# Side-chain swaps in a nanobody against a DUF1244 domain-containing protein

Target, a DUF1244 domain-containing protein from Erythrobacteraceae: MSDTQDPLDMLPDDVAADAFRRLVRHLQHRHDAQNIDLMGLSGFCRNCLADWIRDAGYDGSKDQARELIHGMPMDEWKATRQTEATPEQLDRMKASVAKNA

Starting nanobody, numbered sequentially along the chain: QVQLVESGGGSVQAGGSLRLSCAASGYTLSDYSVGWFRQAPGKEREGVAALNDDLGYTYYADSVKGRFTVSLDNAKNTVYLQMNSLKPEDTALYYCAAMTGSYGEPLRVEDYAYWGQGTQVTVSA

In silico complex, binder last:
């Protein structure tokens, strides 16, 4: 009897890749969703996905990975989409990140 | 190889101001959280201020809010700590620190991977 792995590991790679691309495109479309709010809600954000594809073997630089995930250069994202975090957003992010351990 | 080098420490009287600098090499300070920490003799190292350009925040310990300001000069790859209205209890060795990932708590020592050597700040009554 094999040790049954996490059922997620049984998802075919091409299915997982297609779903991941759909996720990324959705996050690119929802540019109103601030990275700080995603951190507060779920403990990760677009910057995390950029780190994860590099961890998985993506050959690009950090800036190239961030551009891929955000759908635009990171300088443009910061200038046109990102707002300065509010105290409430920071409190939620801090509480959420503590749960990542 | 990552290096963080603090400067700008010194002695001042209570009510005075100092500006600390931390220059980085081998690391881009706008990539993750960069923070200032301090340690007084006989006390544990504590977080003072942090900045994360990718998430768009600055964050301060309650004890320094309104008196200290953290800022980043991307062109010089240097983070600053402007310290105003200094008090004797601000006396400490001040460290610059940087994370290697997106997910740490802003002022949690354990979440910072790279550290400078520290610069001494002494505030006389």
């Amino acid at each position: 009897m094999s040790d049954t792995q996490d059922p997620l590991d049984m998802l075919p790679d091409d299915v997982a890749a297609d779903a991941f691309r759909r996720l990324v495109r959705h996050l690119q479309h929802r540019h109103d969703a601030q990275n700080i709010d995603l951190m507060g809600l779920s403990g990760f954000c677009r910057n995390c996905l950029a780190d994860w594809i590099r961890d998985a073997g993506y050959d690009g630089s950090k800036d190239q990975a961030r551009e891929l995930i955000h759908g635009m250069p990171m300088d443009e994202w910061k200038a046109t989409r990102q707002t300065e975090a509010t105290p409430e957003q920071l409190d939620r992010m801090k509480a959420s990140v503590a749960k990542n351990a | 190889q990552v290096q963080l080098v603090e400067s700008g420490g010194g002695s001042v009287q209570a009510g005075g101001s100092l500006r600390l600098s931390c220059a980085a090499s081998g690391y881009t300070l706008s990539d993750y959280s960069v923070g200032w920490f301090r340690q007084a003799p006989g006390k544990e190292r504590e977080g003072v201020a942090a900045l994360n350009d990718d998430l768009g925040y600055t964050y301060y310990a309650d004890s320094v809010k309104g008196r200290f300001t953290v800022s980043l000069d991307n062109a010089k790859n240097t983070v600053y700590l402007q310290m105003n209205s200094l008090k004797p209890e601000d006396t400490a060795l001040y460290y610059c620190a940087a994370m290697t990932g997106s997910y740490g708590e802003p002022l949690r020592v354990e979440d910072y991977a790279y550290w400078g050597q520290g610069t001494q700040v002494t505030v006389s009554a």

Nothing here is measured in a laboratory: structures and outcomes alike are computed.

## Asp31Tyr and Asp54Ala

With Asp31Tyr in CDR1 and Asp54Ala in CDR2, the modelled interface improves. Asp31 forms a salt bridge with the target's Arg66 but lies near the like charge of its Asp63. Tyr31 packs against both and against Lys62, and hydrogen-bonds to Asp63, plausibly relieving a repulsion. Ala54 gives up salt bridges to the target's Lys62, Arg66 and Lys78 but keeps a backbone hydrogen bond to Asn47. The binder's Ser102 also loses its bond to target Asp51. Both swaps carry forward, their separate contributions unknown.

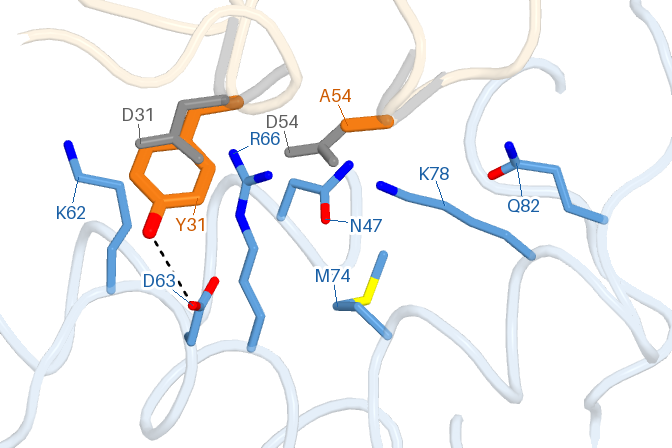
Asp31Tyr and Asp54Ala beside target Asn47, Lys62, Asp63 and Arg66, with old side chains gray, new ones orange and target residues blue. Throughout, dashed lines are the polar contacts of just the one model drawn; some don't hold up in repeat predictions, and the text doesn't count them.

## Ala54Gly and Tyr103Arg

Ala54Gly with Tyr103Arg, in CDR3, is predicted to impair binding. Gly54 preserves the backbone bond to target Asn47. Tyr103 rests against the target's Cys48 and hydrogen-bonds to Trp52, whereas arginine keeps Cys48 but bonds to Gly43 and Asn100. These new bonds may not make up for the ring, or glycine may loosen CDR2.

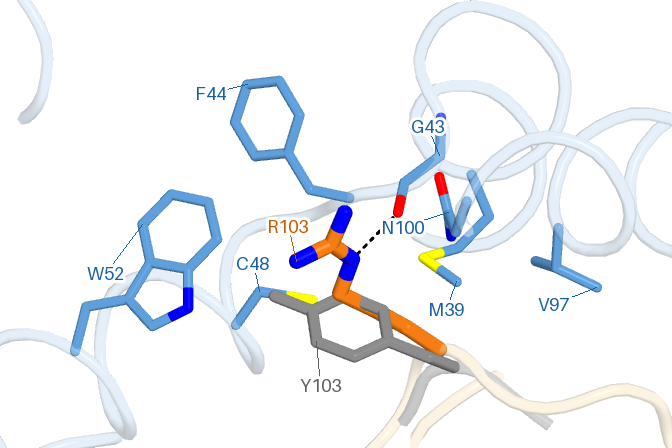
Tyr103Arg among target Gly43, Cys48, Trp52 and Asn100.

## Asp53Gln and Glu105Val

Asp53Gln and Glu105Val leave predicted binding about level and are not retained. Gln53 loses the salt bridge to target Lys78 while keeping a backbone bond to Gln82. In CDR3, valine packs against the target's Ala98, which glutamate only grazes. Either the bridge is dispensable or the new packing offsets its loss.

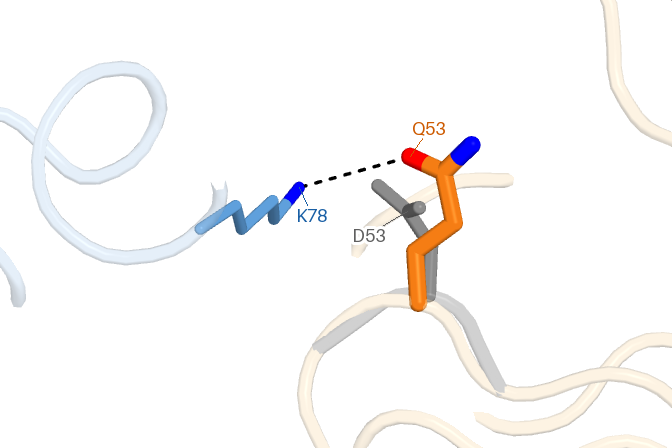
Asp53Gln beside target Lys78.

## Ala54Val and Tyr59Phe

The mutant bearing Ala54Val and Tyr59Phe is much less likely to bind, by the model. Val54 contacts the target's Asn47 and Met74 but loses the backbone bond to Asn47, perhaps because its branched side chain displaces the loop. Phe59, also in CDR2, still lies against target Lys94 but lacks the hydroxyl that bonds to it.

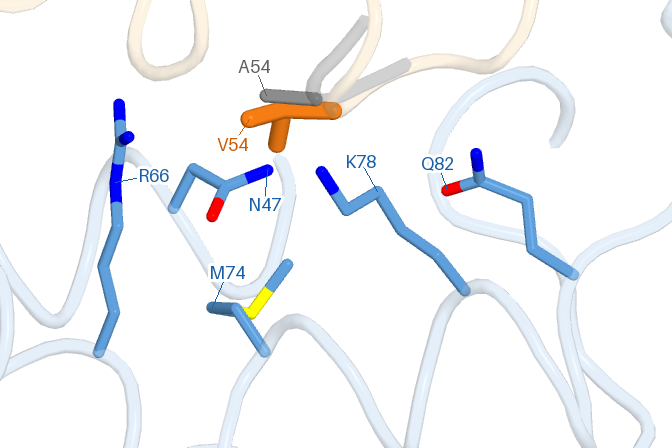
Ala54Val near target Asn47 and Met74.

## Tyr32His and Tyr57Glu

Tyr32His with Tyr57Glu is strongly disfavored by the calculation. In the best design so far, Tyr32 of CDR1 hydrogen-bonds to the target's Asp51 and Lys62, and Tyr57 of CDR2 covers its Leu90 and Met93. The mutant has no reliable pose, so its contacts are unknown. Histidine may be too short, and a carboxylate would suit that hydrophobic patch poorly.

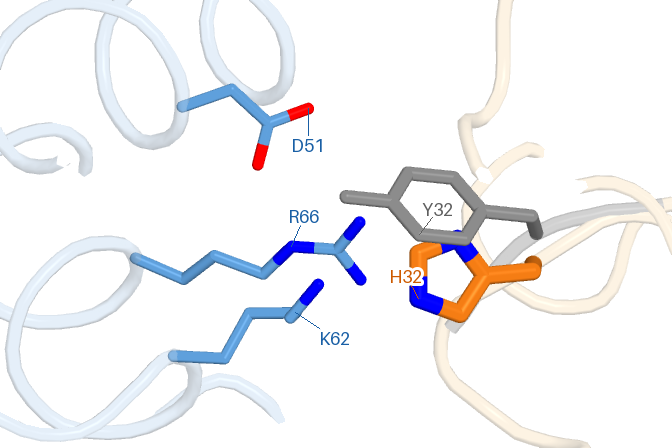
Tyr32His, laid onto the earlier design's pose, with target Asp51, Lys62 and Arg66.

## Tyr59Glu and Ser102Asn

Tyr59Glu and Ser102Asn together are predicted to improve binding. Glu59 replaces a hydrogen bond to target Lys94 with a salt bridge and also packs against Leu90. In CDR3, Ser102 only skims the target, while the longer asparagine reaches its Cys48 and hydrogen-bonds to Asp51. Either gain could be responsible, and this mutant becomes the best design so far.

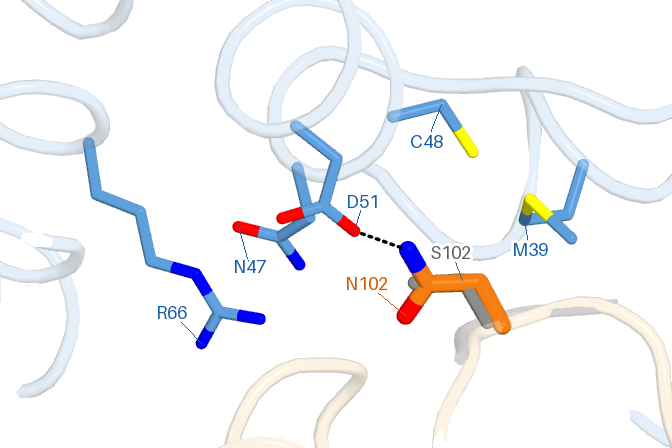
Ser102Asn near target Cys48 and Asp51.

## Gly56Leu and Tyr103Thr

The Gly56Leu, Tyr103Thr mutant underperforms in silico. Leu56, in CDR2, keeps glycine's backbone bond to target Ala85 and adds packing against Gln82 and Glu84. However, the binder's Asp53 and Ala54 lose their backbone bonds to Gln82 and Asn47, and Ala54 bonds to Gln82 instead, suggesting a shifted loop. Thr103 trades the target's Cys48 and Trp52 for a backbone bond to Asn100.

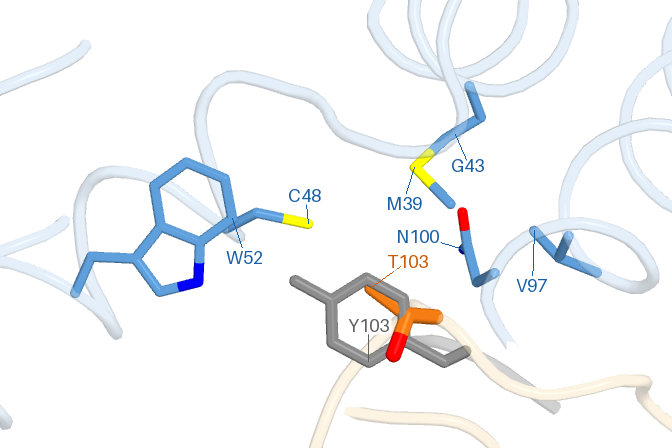
Tyr103Thr with target Cys48, Trp52 and Asn100.

## Tyr57Lys and Thr58Gly

With Tyr57Lys and Thr58Gly, the modelled interface deteriorates sharply. No trustworthy pose emerges. Tyr57 packs against the target's Ile36, Leu90 and Met93, while its CDR2 neighbor Thr58 makes little contact. Mutants with either charge at 57 now fare badly, which suggests a need for hydrophobic cover, although glycine could also destabilize the backbone.

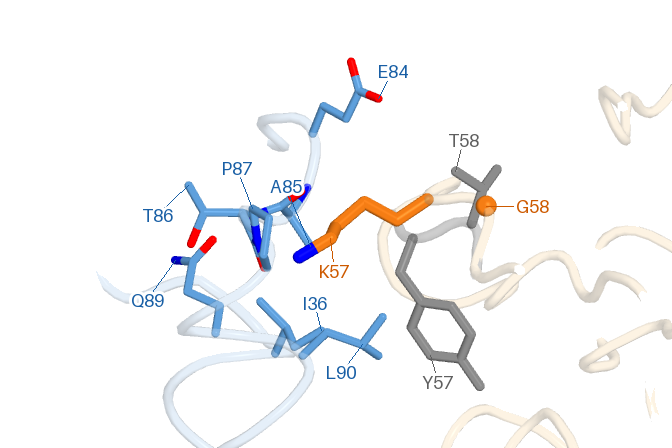
Tyr57Lys and Thr58Gly, laid onto the earlier design's pose, near target Ile36, Glu84 and Leu90.

## Thr58Asn and Tyr103Ile

Thr58Asn with Tyr103Ile is disfavored by the calculation. Position 58 stays marginal to the interface. Ile103 merely brushes the target's Cys48 and cannot hydrogen-bond to Trp52, and the binder's Asn102 loses hold of Cys48 and Asp51. Hydrophobicity alone seems a poor substitute for tyrosine's reach and hydroxyl.

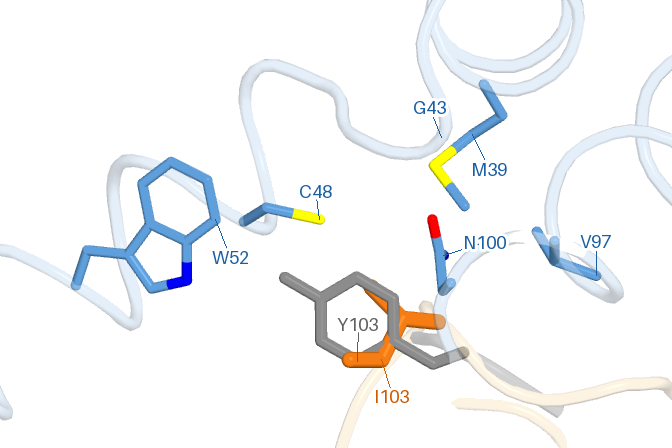
Tyr103Ile among target Met39, Cys48, Trp52 and Val97.

## Ala54Leu and Gly56Arg

Ala54Leu and Gly56Arg are predicted to impair binding severely. Leu54 packs against the target's Asn47 and Arg66, and Arg56 gains a salt bridge to its Glu84. Yet the backbone bond from 54 moves from Asn47 to Gln82, the binder's Asp53 loses its own bond to Gln82, and Tyr32 loses its bond to target Lys62. The added bulk probably unseats CDR2.

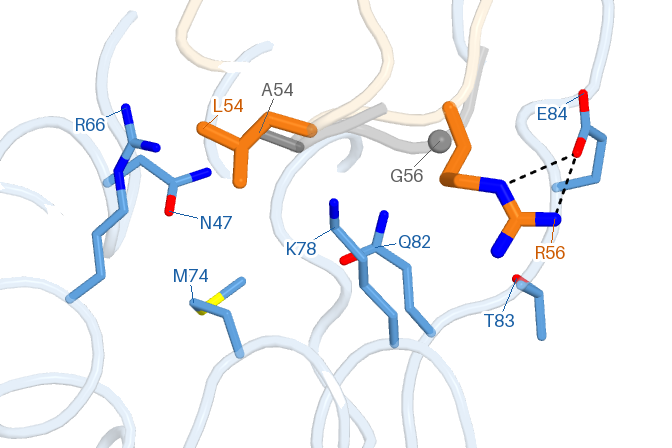
Ala54Leu and Gly56Arg near target Asn47, Arg66, Gln82 and Glu84.

## Asp53Asn and Tyr103Arg

Combining Asp53Asn with Tyr103Arg makes binding far less likely, by the model. The mutant cannot be placed with confidence. It removes the charge that pairs with target Lys78 and the ring that meets Cys48 and Trp52. Arg103 features in an earlier setback, whereas a neutral residue at 53 is tolerated alongside Val105, so the arginine is the likelier suspect.

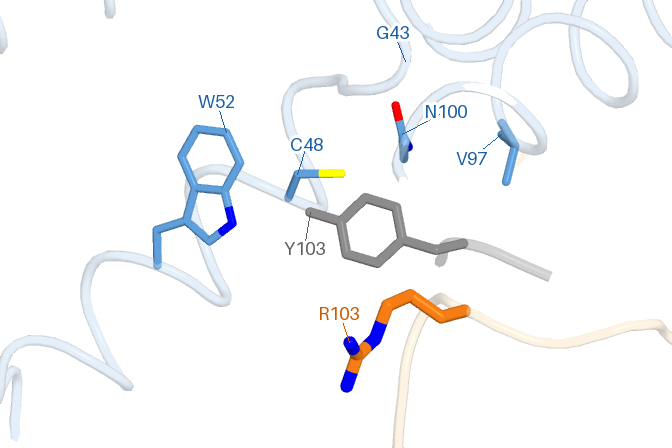
Tyr103Arg beside target Cys48, Trp52 and Asn100.

## Tyr31Phe and Pro106Tyr

Tyr31Phe with Pro106Tyr underperforms badly in silico. The pose is too uncertain to read. Phenylalanine lacks the hydroxyl for bonding to target Asp63, and tyrosine replaces a compact CDR3 proline that sits against the target's Met93 and Lys94. Losing that proline might also reshape the loop.

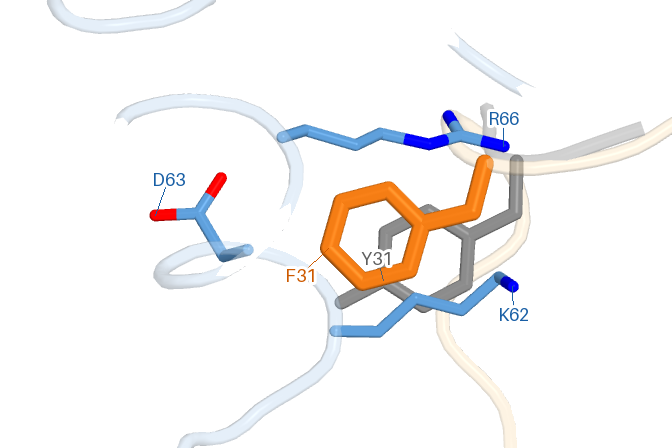
Tyr31Phe with target Lys62, Asp63 and Arg66.

## Leu55Asn and Gly104Asp

The calculation heavily disfavors Leu55Asn with Gly104Asp. Leu55, in CDR2, nestles against the target's Asn35, Ile36 and Met39, and asparagine exchanges this packing for a hydrogen bond to Asn47. CDR3 position 104 only grazes target Val97 either way, but the binder's Asn102 loses its contacts. The lost hydrophobic packing is a plausible cause.

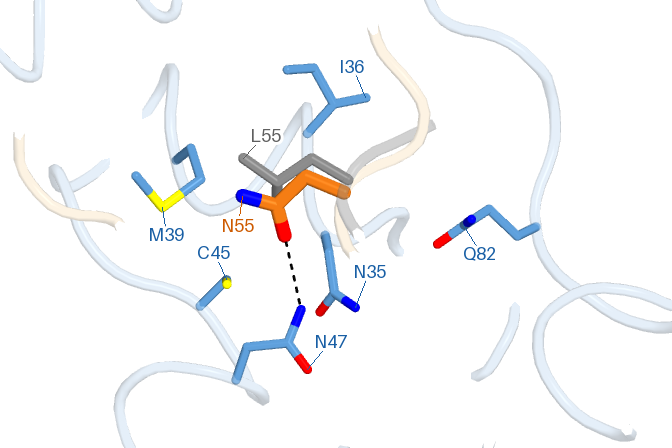
Leu55Asn among target Asn35, Ile36, Met39 and Asn47.

## Tyr32Gly and Ala54Asp

With Tyr32Gly and Ala54Asp, the modelled interface deteriorates. Restoring Asp54 recovers salt bridges to the target's Arg66 and Lys78, but Gly32 makes no stable contact, forfeiting the bonds to Asp51 and Lys62. The binder's Asn102 also lets go of Cys48 and Asp51. The recovered bridges appear not to compensate.

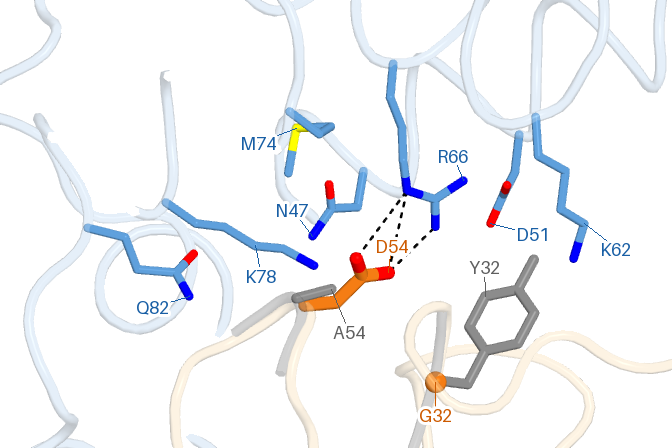
Tyr32Gly and Ala54Asp near target Asp51, Lys62, Arg66 and Lys78.

## Glu59Asp and Glu105His

The mutant with Glu59Asp and Glu105His outperforms the best design so far in silico and replaces it. The shorter Asp59 retains the salt bridge to target Lys94 and the contact with Leu90. His105 packs against Lys94, which Glu105 hardly reaches. A snugger fit around this lysine may explain the gain, which comes even though the binder's Asn102 loses its contacts with Cys48 and Asp51.

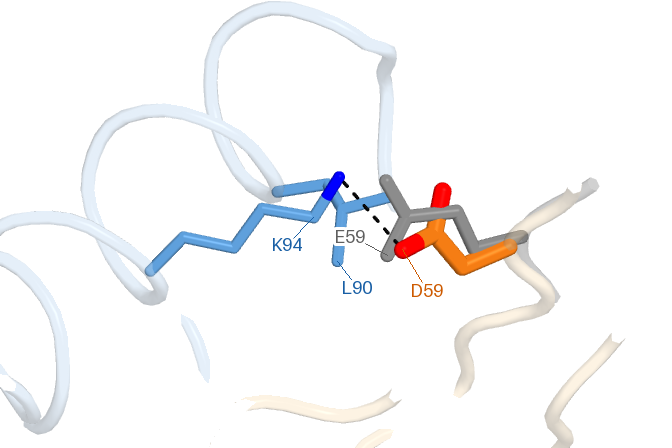
Glu59Asp beside target Leu90 and Lys94.

## Gly56Thr and Tyr103Asn

Gly56Thr and Tyr103Asn make binding less likely, by the model. Thr56 hydrogen-bonds to the target's Gln82 and touches Glu84, but the binder's Asp53 loses its bond to Gln82, and Tyr32 its bond to Lys62. Asn103, like threonine before it, gives up target Cys48 and Trp52 for a backbone bond to Asn100. Either swap could account for the decline.

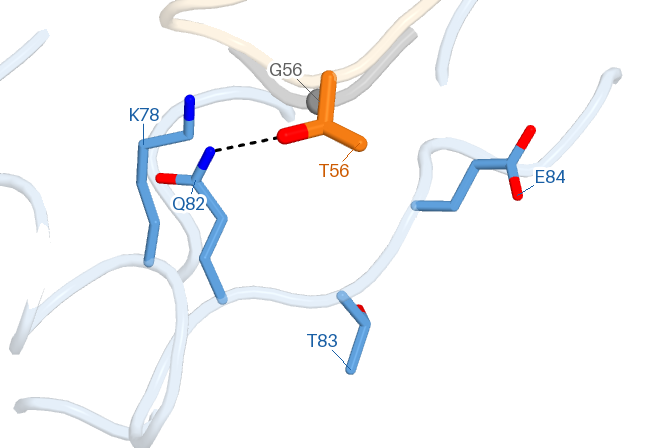
Gly56Thr near target Lys78, Gln82 and Glu84.

## Tyr32Arg and Gly56Ala

Tyr32Arg with Gly56Ala is predicted to impair binding. Arg32 forms a salt bridge with the target's Asp51 but brings positive charge close to Lys62, whereas a tyrosine hydroxyl can bond to both. Ala56 keeps the bond to target Ala85 and touches Gln82, while the binder's Asp53 no longer packs against Lys78. Even a methyl group may nudge this loop.

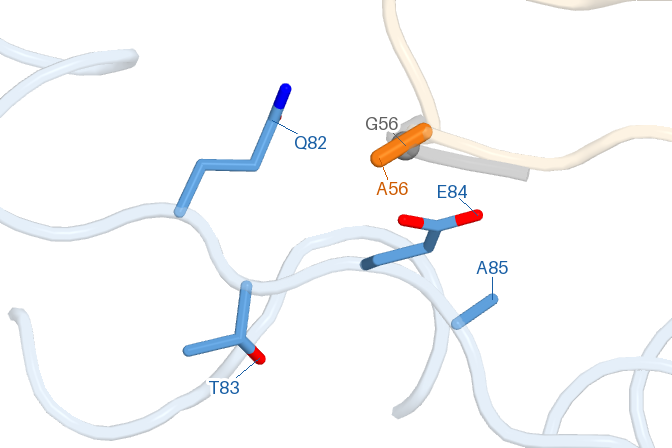
Gly56Ala with target Gln82, Glu84 and Ala85.

## Tyr32Ala and Ala54Tyr

The Tyr32Ala, Ala54Tyr mutant is disfavored by the calculation. Tyr54 keeps the backbone bond to target Asn47 and packs against Arg66, Met74 and Lys78, so a large residue can fit here. Ala32, however, has no lasting contact, and the binder's Tyr57 slips off target Ile36. The missing bonds to Asp51 and Lys62 may outweigh the new packing.

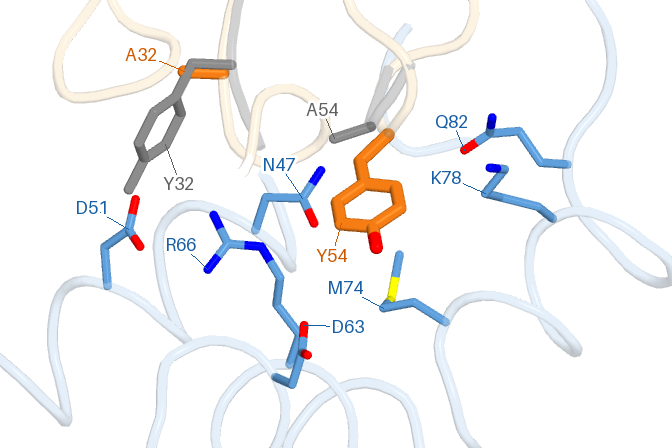
Tyr32Ala and Ala54Tyr near target Asn47, Asp51, Arg66, Met74 and Lys78.

## Leu55Ile and Asp59Gly

Leu55Ile and Asp59Gly are predicted to impair binding greatly. The mutant finds no dependable pose. Gly59 cannot form the salt bridge to target Lys94, and isoleucine, which branches nearer the backbone, may not reproduce leucine's fit against Asn35, Ile36 and Met39.

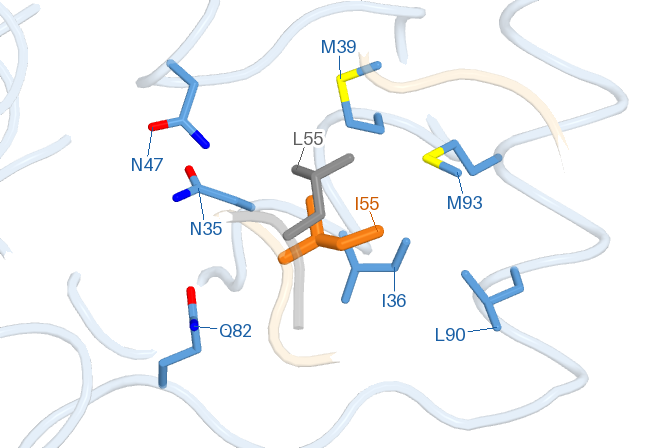
Leu55Ile among target Asn35, Ile36 and Met39.

## The resulting design

The best design overall carries Asp31Tyr, Asp54Ala, Tyr59Asp, Ser102Asn and Glu105His. It has a confidently modelled interface and far outperforms the starting nanobody in silico.

Final sequence: QVQLVESGGGSVQAGGSLRLSCAASGYTLSYYSVGWFRQAPGKEREGVAALNDALGYTDYADSVKGRFTVSLDNAKNTVYLQMNSLKPEDTALYYCAAMTGNYGHPLRVEDYAYWGQGTQVTVSA

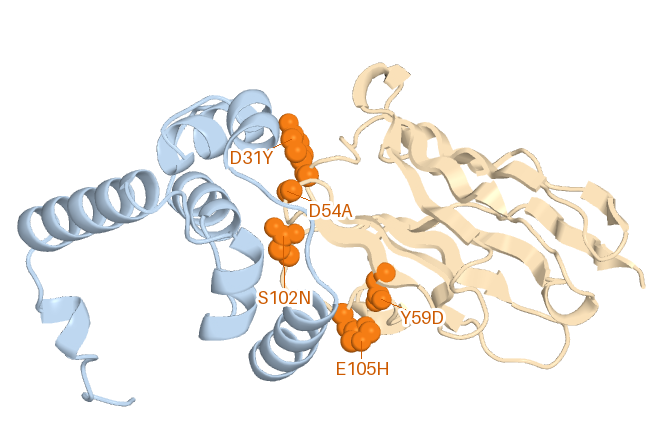
The final complex, with the target pale blue, the binder pale orange and side chains that differ from the start as orange spheres.

## What the predictions favor

Because the swaps come in pairs, each preference is an inference. In CDR1, the predictions favor tyrosines at 31 and 32, whose rings and hydroxyls suit the mixed charges of target Asp51, Lys62, Asp63 and Arg66.

CDR2 carries much of the interface. The calculation favors Leu55 and Tyr57 on the hydrophobic surface formed by target Ile36, Met39, Leu90 and Met93, and an acidic residue at 59 facing Lys94. Ala54 and Gly56 appear to help seat backbone bonds to the target's Asn47 and Ala85. Binder Asp53 pairs with Lys78, though its charge may be negotiable.

In CDR3, the predictions favor Tyr103 against target Cys48 and Trp52, with His105 and Pro106 beside Lys94. The binder's Asn102 has an uncertain role.

The changes to avoid, by the model, are replacing Tyr32 or Tyr103, putting polar or charged side chains at 55 or 57, removing the partner of target Lys94 at 59, and adding bulk at 56. Extra contacts seldom pay in these predictions when established ones are displaced.